# Fitting a minibinder to L-fucose mutarotase

This site on L-fucose mutarotase from Jannaschia posed a mixed chemical problem. Its helices presented arginines, a lysine and aromatic rings, while its loops interspersed polar groups with nonpolar side chains. A binder had to complement the charges, cover the greasy patches and replace the hydrogen bonds that polar groups lose when water is displaced.

Target sequence: MLIGLHPALNADVLHALRAMGHGDTLVLVDTNFPADSTGRRTTYGRSLSMENVDTRDAMDAILSLFPLDSFTDDFAATMAVVGDAATVPQVHLDAKAALEAVGETRRVPAVERFAFYKLSKAAYVIIQTGERRPYGNVMLRKGIVGPDGRAG

Starting minibinder, 93 residues: GLSQAEHTEQFVRRFPPSTYEDDRAPQALINDLDEAEDNRAAARRRGGRGLRRARRNVREAREAVIAFLRAQDKGDPAYRRALRRAIRALRAH

Backbone model:
Amino acid sequence: MLIGLHPALNADVLHALRAMGHGDTLVLVDTNFPADSTGRRTTYGRSLSMENVDTRDAMDAILSLFPLDSFTDDFAATMAVVGDAATVPQVHLDAKAALEAVGETRRVPAVERFAFYKLSKAAYVIIQTGERRPYGNVMLRKGIVGPDGRAG
Amino acid sequence: GLSQAEHTEQFVRRFPPSTYEDDRAPQALINDLDEAEDNRAAARRRGGRGLRRARRNVREAREAVIAFLRAQDKGDPAYRRALRRAIRALRAH
């Protein structure tokens, strides 16, 4: 363990977060997402785990040190509920609350299921959490850190 | 031309998630078929080394998709009719 890190940030997750560049994406996924088969398609080449935390806790852990992209509108996305795109599951409200906790207020669109699977295969890495609720799937796009050590 | 994985995705989109025993299993099978198709293309680019195995892997992934979709048939004539068309398209590749 290291001083100052959220305890859910294991070595593999830290490695991936540091290796990602500006514009690369990660996708947090629930326990039922096809994480293994999707992860084999990503740049990282395999899925990672944060199995001891739910979506909110995983988001808090990652956002404690992960800069969000400010150069495009597509900095984040969730997966729309199939057959009822107007429904906002509690897990999506939890993800939004985690973003708000670090000062991020931009809109997070819910993306159609199969479009979300395409975004997931294009990601740098898939990280599977211990989230057991359906639709616990959130894409985040990495921004930059300026010379002052702040998100740019 | 759609790939076999893309044909499968189009079929799966046509039916509600309740059609499938595990609503994420179709995507895992689509991912496996997509990977197998890409590996076959890569084997061809390498001058055919490993192409026999890559072709076998595509065939196996395709048949796993077909077997899964057949197992979801609960007697709906629209499903059966769409499935027969999808199988013909997949096996024509």
């Amino acid at each position: 363990m290291l001083i100052g890190l959220h305890p859910a940030l294991n070595a593999d997750v830290l490695h991936a977060l540091r290796a990602m560049g500006h514009g690369d994406t990660l996708v947090l996924v629930d326990t039922n997402f096809p994480a293994d088969s999707t992860g084999r398609r990503t740049t990282y080449g395999r899925s990672l785990s944060m199995e001891n935390v739910d979506t909110r806790d995983a988001m808090d852990a990652i956002l404690s040190l992960f800069p969000l992209d400010s150069f495009t509108d597509d900095f984040a996305a969730t997966m729309a509920v199939v057959g009822d795109a107007a429904t906002v599951p509690q897990v999506h409200l939890d993800a939004k609350a985690a973003l708000e906790a670090v000062g991020e207020t931009r809109r997070v669109p819910a993306v159609e299921r199969f479009a979300f699977y395409k975004l997931s295969k294009a990601a740098y890495v898939i990280i599977q959490t211990g989230e057991r609720r359906p639709y616990g799937n959130v894409m985040l796009r990495k921004g930059i850190v300026g010379p002052d050590g702040r998100a740019g | 031309g759609l790939s076999q994985a893309e044909h499968t995705e189009q079929f799966v989109r046509r039916f509600p998630p309740s059609t499938y025993e595990d609503d994420r299993a179709p995507q895992a099978l689509i991912n496996d078929l997509d990977e197998a198709e890409d590996n076959r293309a890569a084997a061809r680019r390498r001058g055919g080394r490993g192409l026999r195995r890559a072709r076998r892997n595509v065939r196996e992934a395709r048949e796993a998709v077909i077997a899964f979709l057949r197992a979801q048939d609960k007697g709906d004539p629209a499903y059966r009719r769409a499935l027969r068309r999808a199988i013909r398209a997949l096996r024509a590749h």

All structures and binding outcomes here came from computation rather than measurement. Each mutant was made from the working design, meaning the best binder up to that point.

## 1. V12A, D23E and R24Q

In the binder's first helix, Val12 rested on target Phe114. In its second, Asp23 made a salt bridge and a backbone hydrogen bond with target Arg113, and Arg24 lay against target Asn32.

The mutant ranked lower and was dropped. It had no reliable modelled placement, so contacts could not explain the loss.

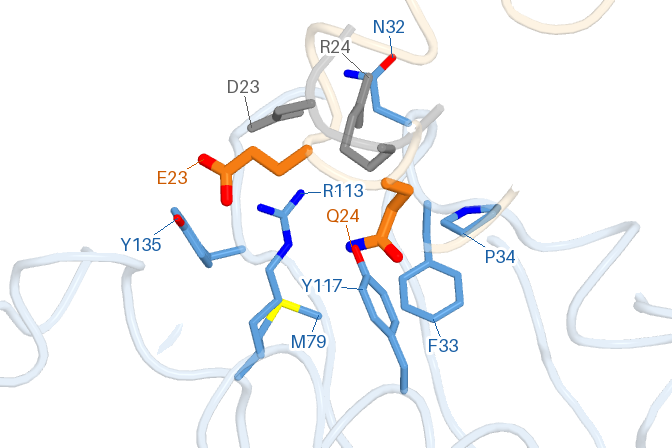
R24Q and D23E, overlaid on the earlier pose near target Asn32 and Arg113, with old side chains gray, new ones orange and target residues blue. In every panel, a dashed line is a polar contact in that particular model; the text counts only contacts that most of the models share.

## 2. P17D and N31D

The binder's loop residue Pro17 touched target Val82, while Asn31 in helix 2 hydrogen-bonded to target Ser37 and Thr38.

Predicted affinity fell, and no dependable complex emerged. Aspartate lacks asparagine's side-chain hydrogen-bond donor, which may have mattered, although replacing proline could also have loosened the loop.

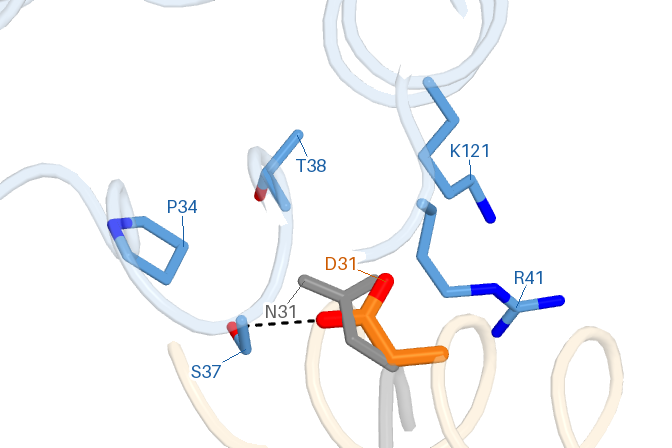
N31D beside target Ser37 and Thr38.

## 3. E9Q, R13E and D32L

Binder Glu9 and Arg13 both leaned on target Phe114. Arg13 also formed a salt bridge with target Glu112, as binder Asp32 did with target Arg40.

The ranking hardly moved, so the starting design stayed. Gln9 only grazed the target's Phe114, Glu13 still met it, and Leu32 settled against target Ser37. Both salt bridges disappeared, as did contacts with target Val82 and Lys121. Those bridges may have been dispensable, or the new packing may have compensated.

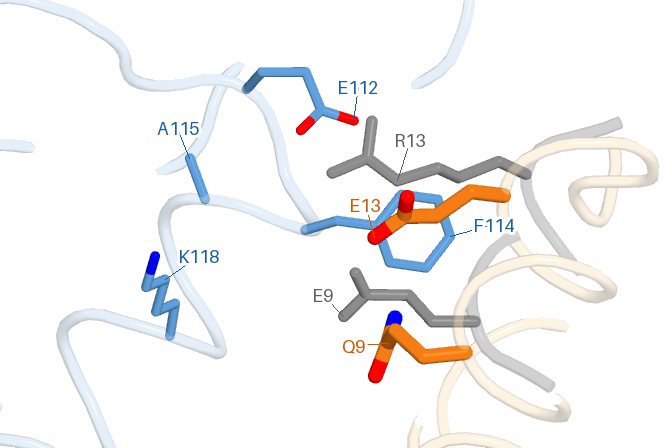
R13E and E9Q near target Glu112 and Phe114.

## 4. E9R and E35R

Two binder charges were reversed: Glu9, which touched target Phe114, and Glu35, which paired with target Arg40 and lay against Arg41.

The result was a predicted loss, with no trustworthy pose. Repulsion between Arg35 and the target's arginines was a plausible cause, but neither substitution was tested alone.

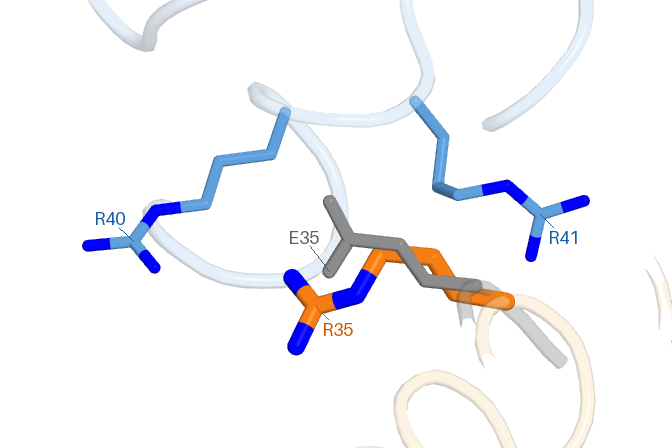
E35R beside target Arg40 and Arg41.

## 5. V12R and D34N

Binder Val12 contacted target Phe114, and Asp34 in helix 2 bridged target Arg41 and Lys121.

This mutant underperformed in silico and could not be placed with confidence. Neutralizing Asp34 presumably sacrificed charge pairing, while arginine may have been too bulky at position 12.

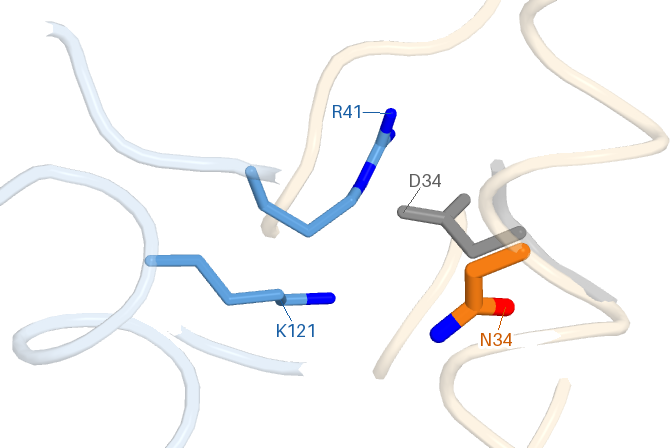
D34N, overlaid on the earlier pose near target Arg41 and Lys121.

## 6. R13Y and D38R

Binder Arg13 paired with target Glu112 and touched Phe114, while binder Asp38 paired with target Arg41.

Predicted affinity dropped, leaving the binding geometry uncertain. Since mutant 3 had tolerated losing Arg13, suspicion fell on the positive charge facing target Arg41, though tyrosine could also have fitted poorly.

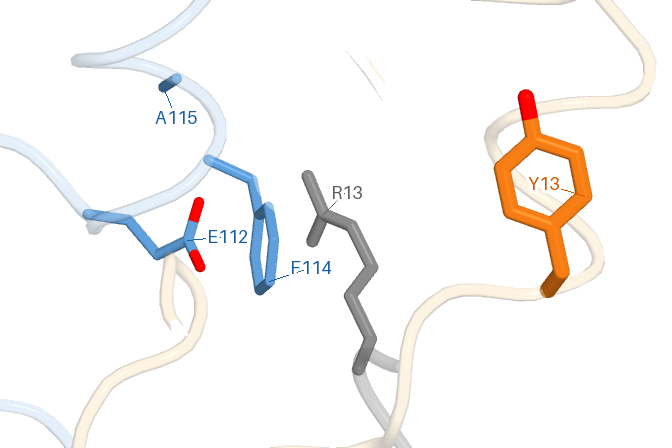
R13Y, overlaid on the earlier pose near target Glu112 and Phe114.

## 7. S18Q, D23E and R24Q

The binder's loop residue Ser18 had no persistent target contact. Asp23 engaged target Arg113, and Arg24 touched target Asn32.

A predicted gain made this the working design. Glu23 kept the salt bridge and packed against target Val82 and Arg113. Gln24 lay against target Asn32 and Pro34 and hydrogen-bonded to Tyr117. Binder Tyr20 gained a hydrogen bond to target Asp30 and packing against Asp30 and Asn32, while binder Pro17 left target Val82.

Helix 2 seemed to fit the target's loops more closely. Yet mutant 1 had shared D23E and R24Q, so their value apparently depended on context. Gln18 made no lasting contact that could explain the difference.

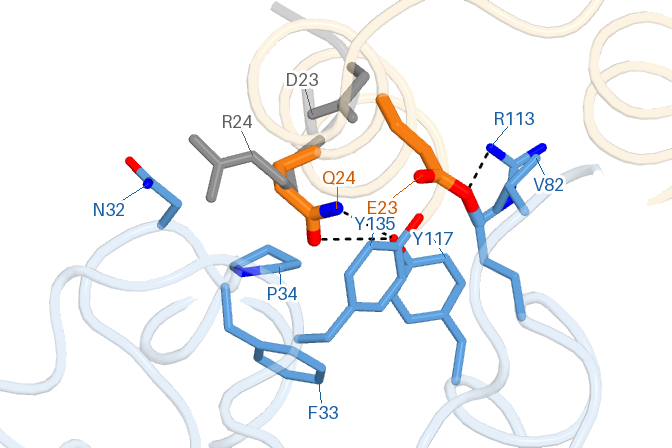
R24Q and D23E among target Asn32, Val82, Arg113 and Tyr117.

## 8. E23D and D34I

Binder Glu23 contacted target Val82 and Arg113, and Asp34 paired with target Arg41 and Lys121.

Predicted affinity fell steeply, and no credible pose remained. As in mutant 5, removing the charge at position 34 was a likely contributor. Shortening residue 23 may also have cost packing.

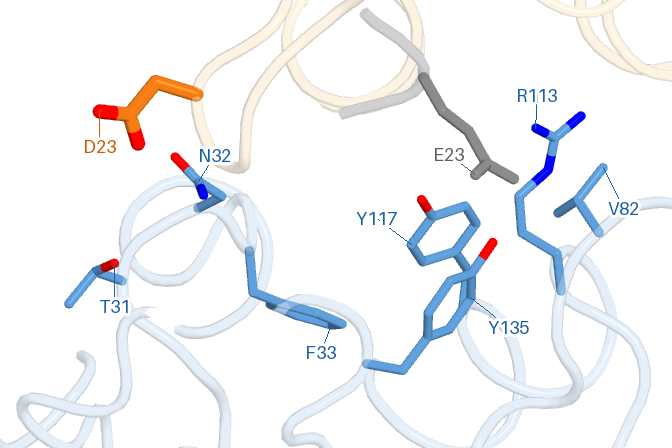
E23D, overlaid on the earlier pose near target Val82 and Arg113.

## 9. T8V and V12A

In binder helix 1, Thr8 made no regular target contact, whereas Val12 sat against target Phe114.

The mutant ranked higher, and both substitutions were kept. Ala12 still touched the ring, and Val8 stayed out of the interface. Binder Glu23 traded its salt bridge with target Arg113 for a backbone hydrogen bond. Alanine's small size and helical preference may have helped, but only in context: the three substitutions of mutant 1 were now all present, accompanied by S18Q and T8V.

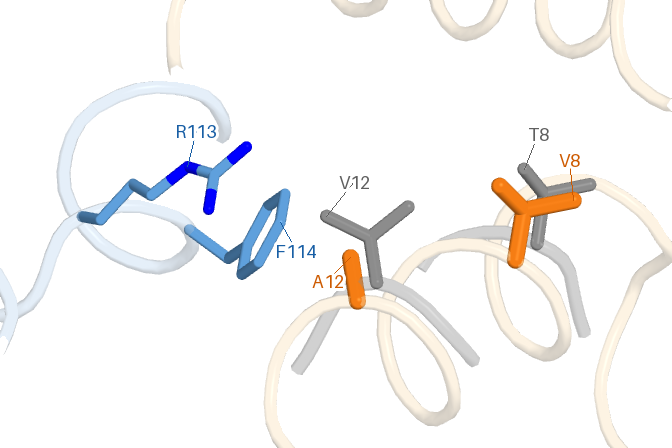
V12A and T8V with target Arg113 and Phe114.

## 10. E35P

Glu35, within binder helix 2, formed a salt bridge with target Arg40 and rested on Arg41.

The substitution brought a predicted loss. Pro35 still touched target Arg41 but could not pair with Arg40. The bridges from binder Asp34 to target Lys121 and from binder Asp38 to target Arg41 also vanished. Proline lacks a backbone amide hydrogen and probably distorted the helix, disturbing its neighbours.

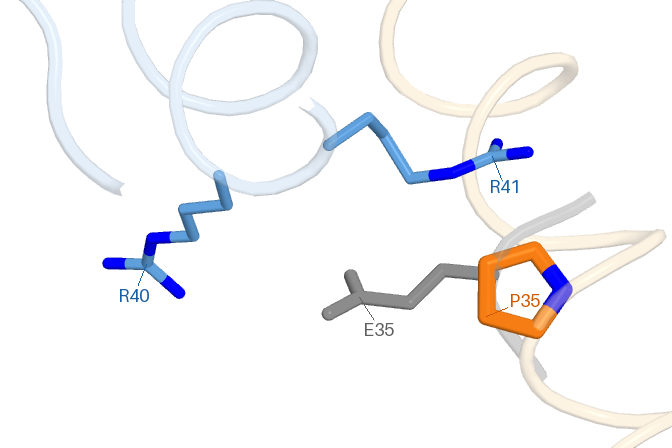
E35P beside target Arg40 and Arg41.

## 11. Q27L, N31E and E35L

Along binder helix 2, Gln27 lay against target Pro34 and Tyr117, Asn31 hydrogen-bonded to target Ser37 and Thr38, and Glu35 paired with target Arg40.

This combination ranked far lower and yielded no reliable complex. Leu35 could not form a salt bridge, and Glu31 may have been too long for the target's hydroxyl pair, but individual effects could not be separated.

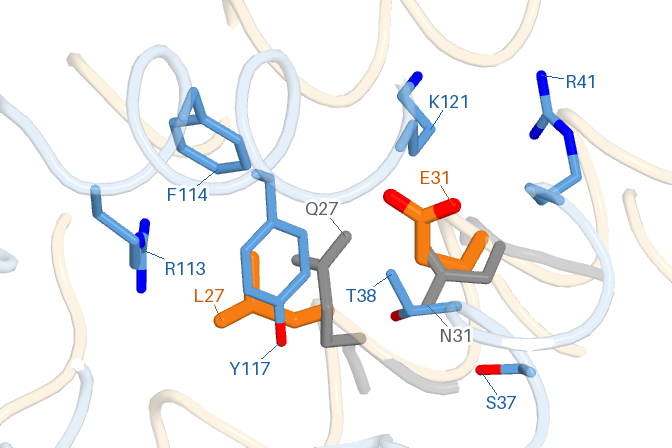
N31E and Q27L near target Ser37, Thr38 and Tyr117.

## 12. Y20V, Q24H and D38E

Binder Tyr20 hydrogen-bonded to target Asp30 and Asn137 and nestled among Asn32, Pro134 and Tyr135. Binder Gln24 bonded to target Tyr117, and binder Asp38 paired with target Arg41.

The mutant underperformed in silico. Val20 touched only target Pro134, although His24 packed broadly and hydrogen-bonded to target Asp30 and Tyr117, and Glu38 kept its salt bridge. Binder Glu23 lost its packing against target Val82 and Arg113 and approached the like-charged Asp30. That repulsion and the missing tyrosine ring probably outweighed the histidine's added contacts.

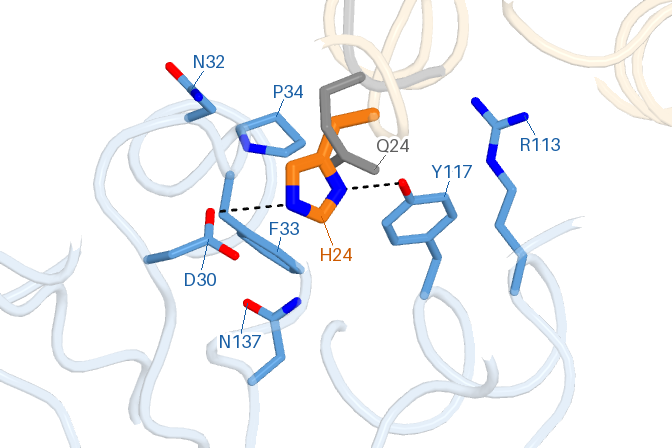
Q24H among target Asp30, Asn32, Phe33 and Tyr117.

## 13. Y20L, E21D and N31R

Binder Tyr20 sat among the target's loops, Glu21 just brushed target Asn32, and Asn31 bonded to target Ser37 and Thr38.

A large predicted loss followed, with the pose unresolved. Leucine could not reproduce tyrosine's hydroxyl bonds, and Arg31 would have brought bulk and positive charge toward a basic patch. Either could have contributed.

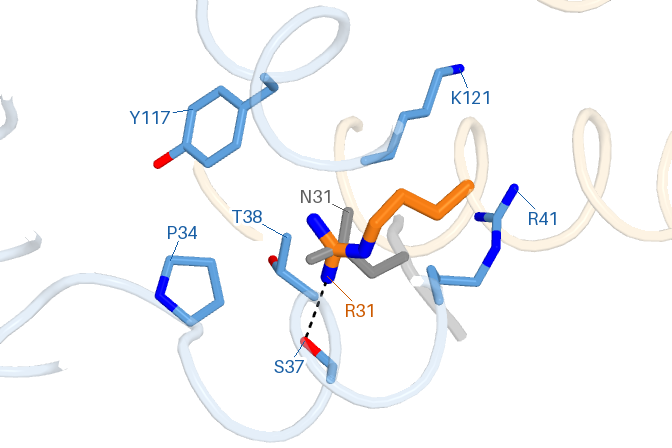
N31R near target Ser37, Thr38, Arg41 and Lys121.

## 14. P26L

Pro26, in binder helix 2, made only glancing contact with target Arg113.

Predicted affinity rose sharply, and this became the working design. Leu26 itself had no consistent target contact. Elsewhere, binder Ala12 gained a backbone hydrogen bond to target Arg113, Pro16 met target Val82, and Tyr20 bonded to the backbone of target Tyr135. Binder Glu23 lost its backbone bond to target Arg113, and Glu35 its packing against target Arg41. The benefit was probably indirect, with removal of proline allowing a more regular helix.

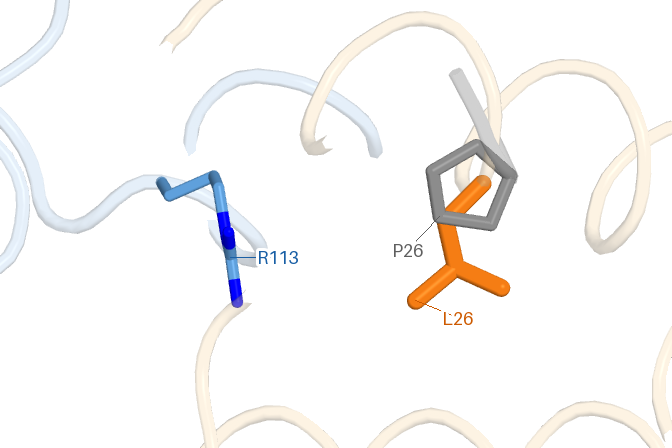
P26L near target Arg113.

## 15. A86L

Ala86, in binder helix 4, had no sustained contact with the target.

Predicted affinity was essentially unchanged, and the substitution was not kept. Leu86 likewise found no partner, so its extra nonpolar surface apparently added nothing.

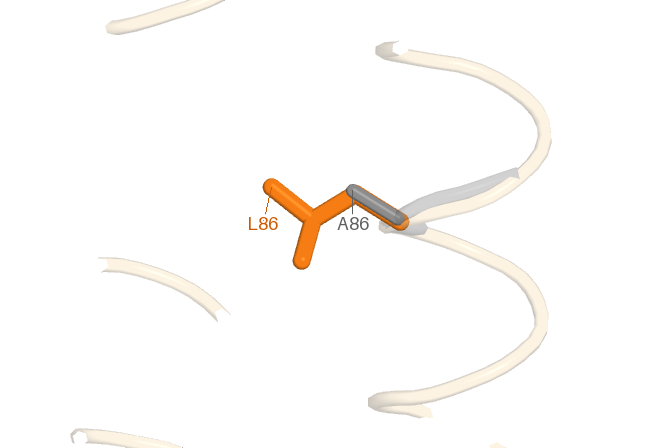
A86L, with no target residue close enough to be drawn.

## What the predictions favored

The best design was mutant 14, which carried T8V, V12A, S18Q, D23E, R24Q and P26L. It ranked far above the start and had a confidently predicted interface.

Final sequence: GLSQAEHVEQFARRFPPQTYEDEQALQALINDLDEAEDNRAAARRRGGRGLRRARRNVREAREAVIAFLRAQDKGDPAYRRALRRAIRALRAH

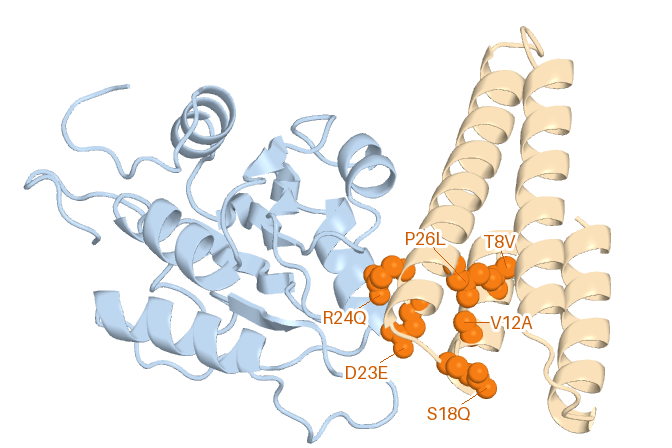
The final complex, with the target pale blue, the binder pale orange and side chains that differ from the start as orange spheres.

Binder helix 2 carried most of the interface. Facing the target's loops and Tyr117, the predictions favored tyrosine at position 20 for packing and hydrogen bonding, glutamate at 23 to reach target Arg113, and glutamines at 24 and 27. Further along, they favored a short, neutral amide at 31 for target Ser37 and Thr38, and acids at 34, 35 and 38 for target Arg40, Arg41 and Lys121. The acid at 32 seemed less essential. In helix 1, a small residue at 12 met target Phe114, flanked by the more tolerant positions 9 and 13.

Most of these preferences were inferred from combined substitutions, which argued against shrinking binder Tyr20, putting a charge at 31, or neutralizing or reversing the acids at 34, 35 and 38. The cleanest evidence came from single substitutions at 26 and 35, where the predictions favored keeping proline out of the main binding helix.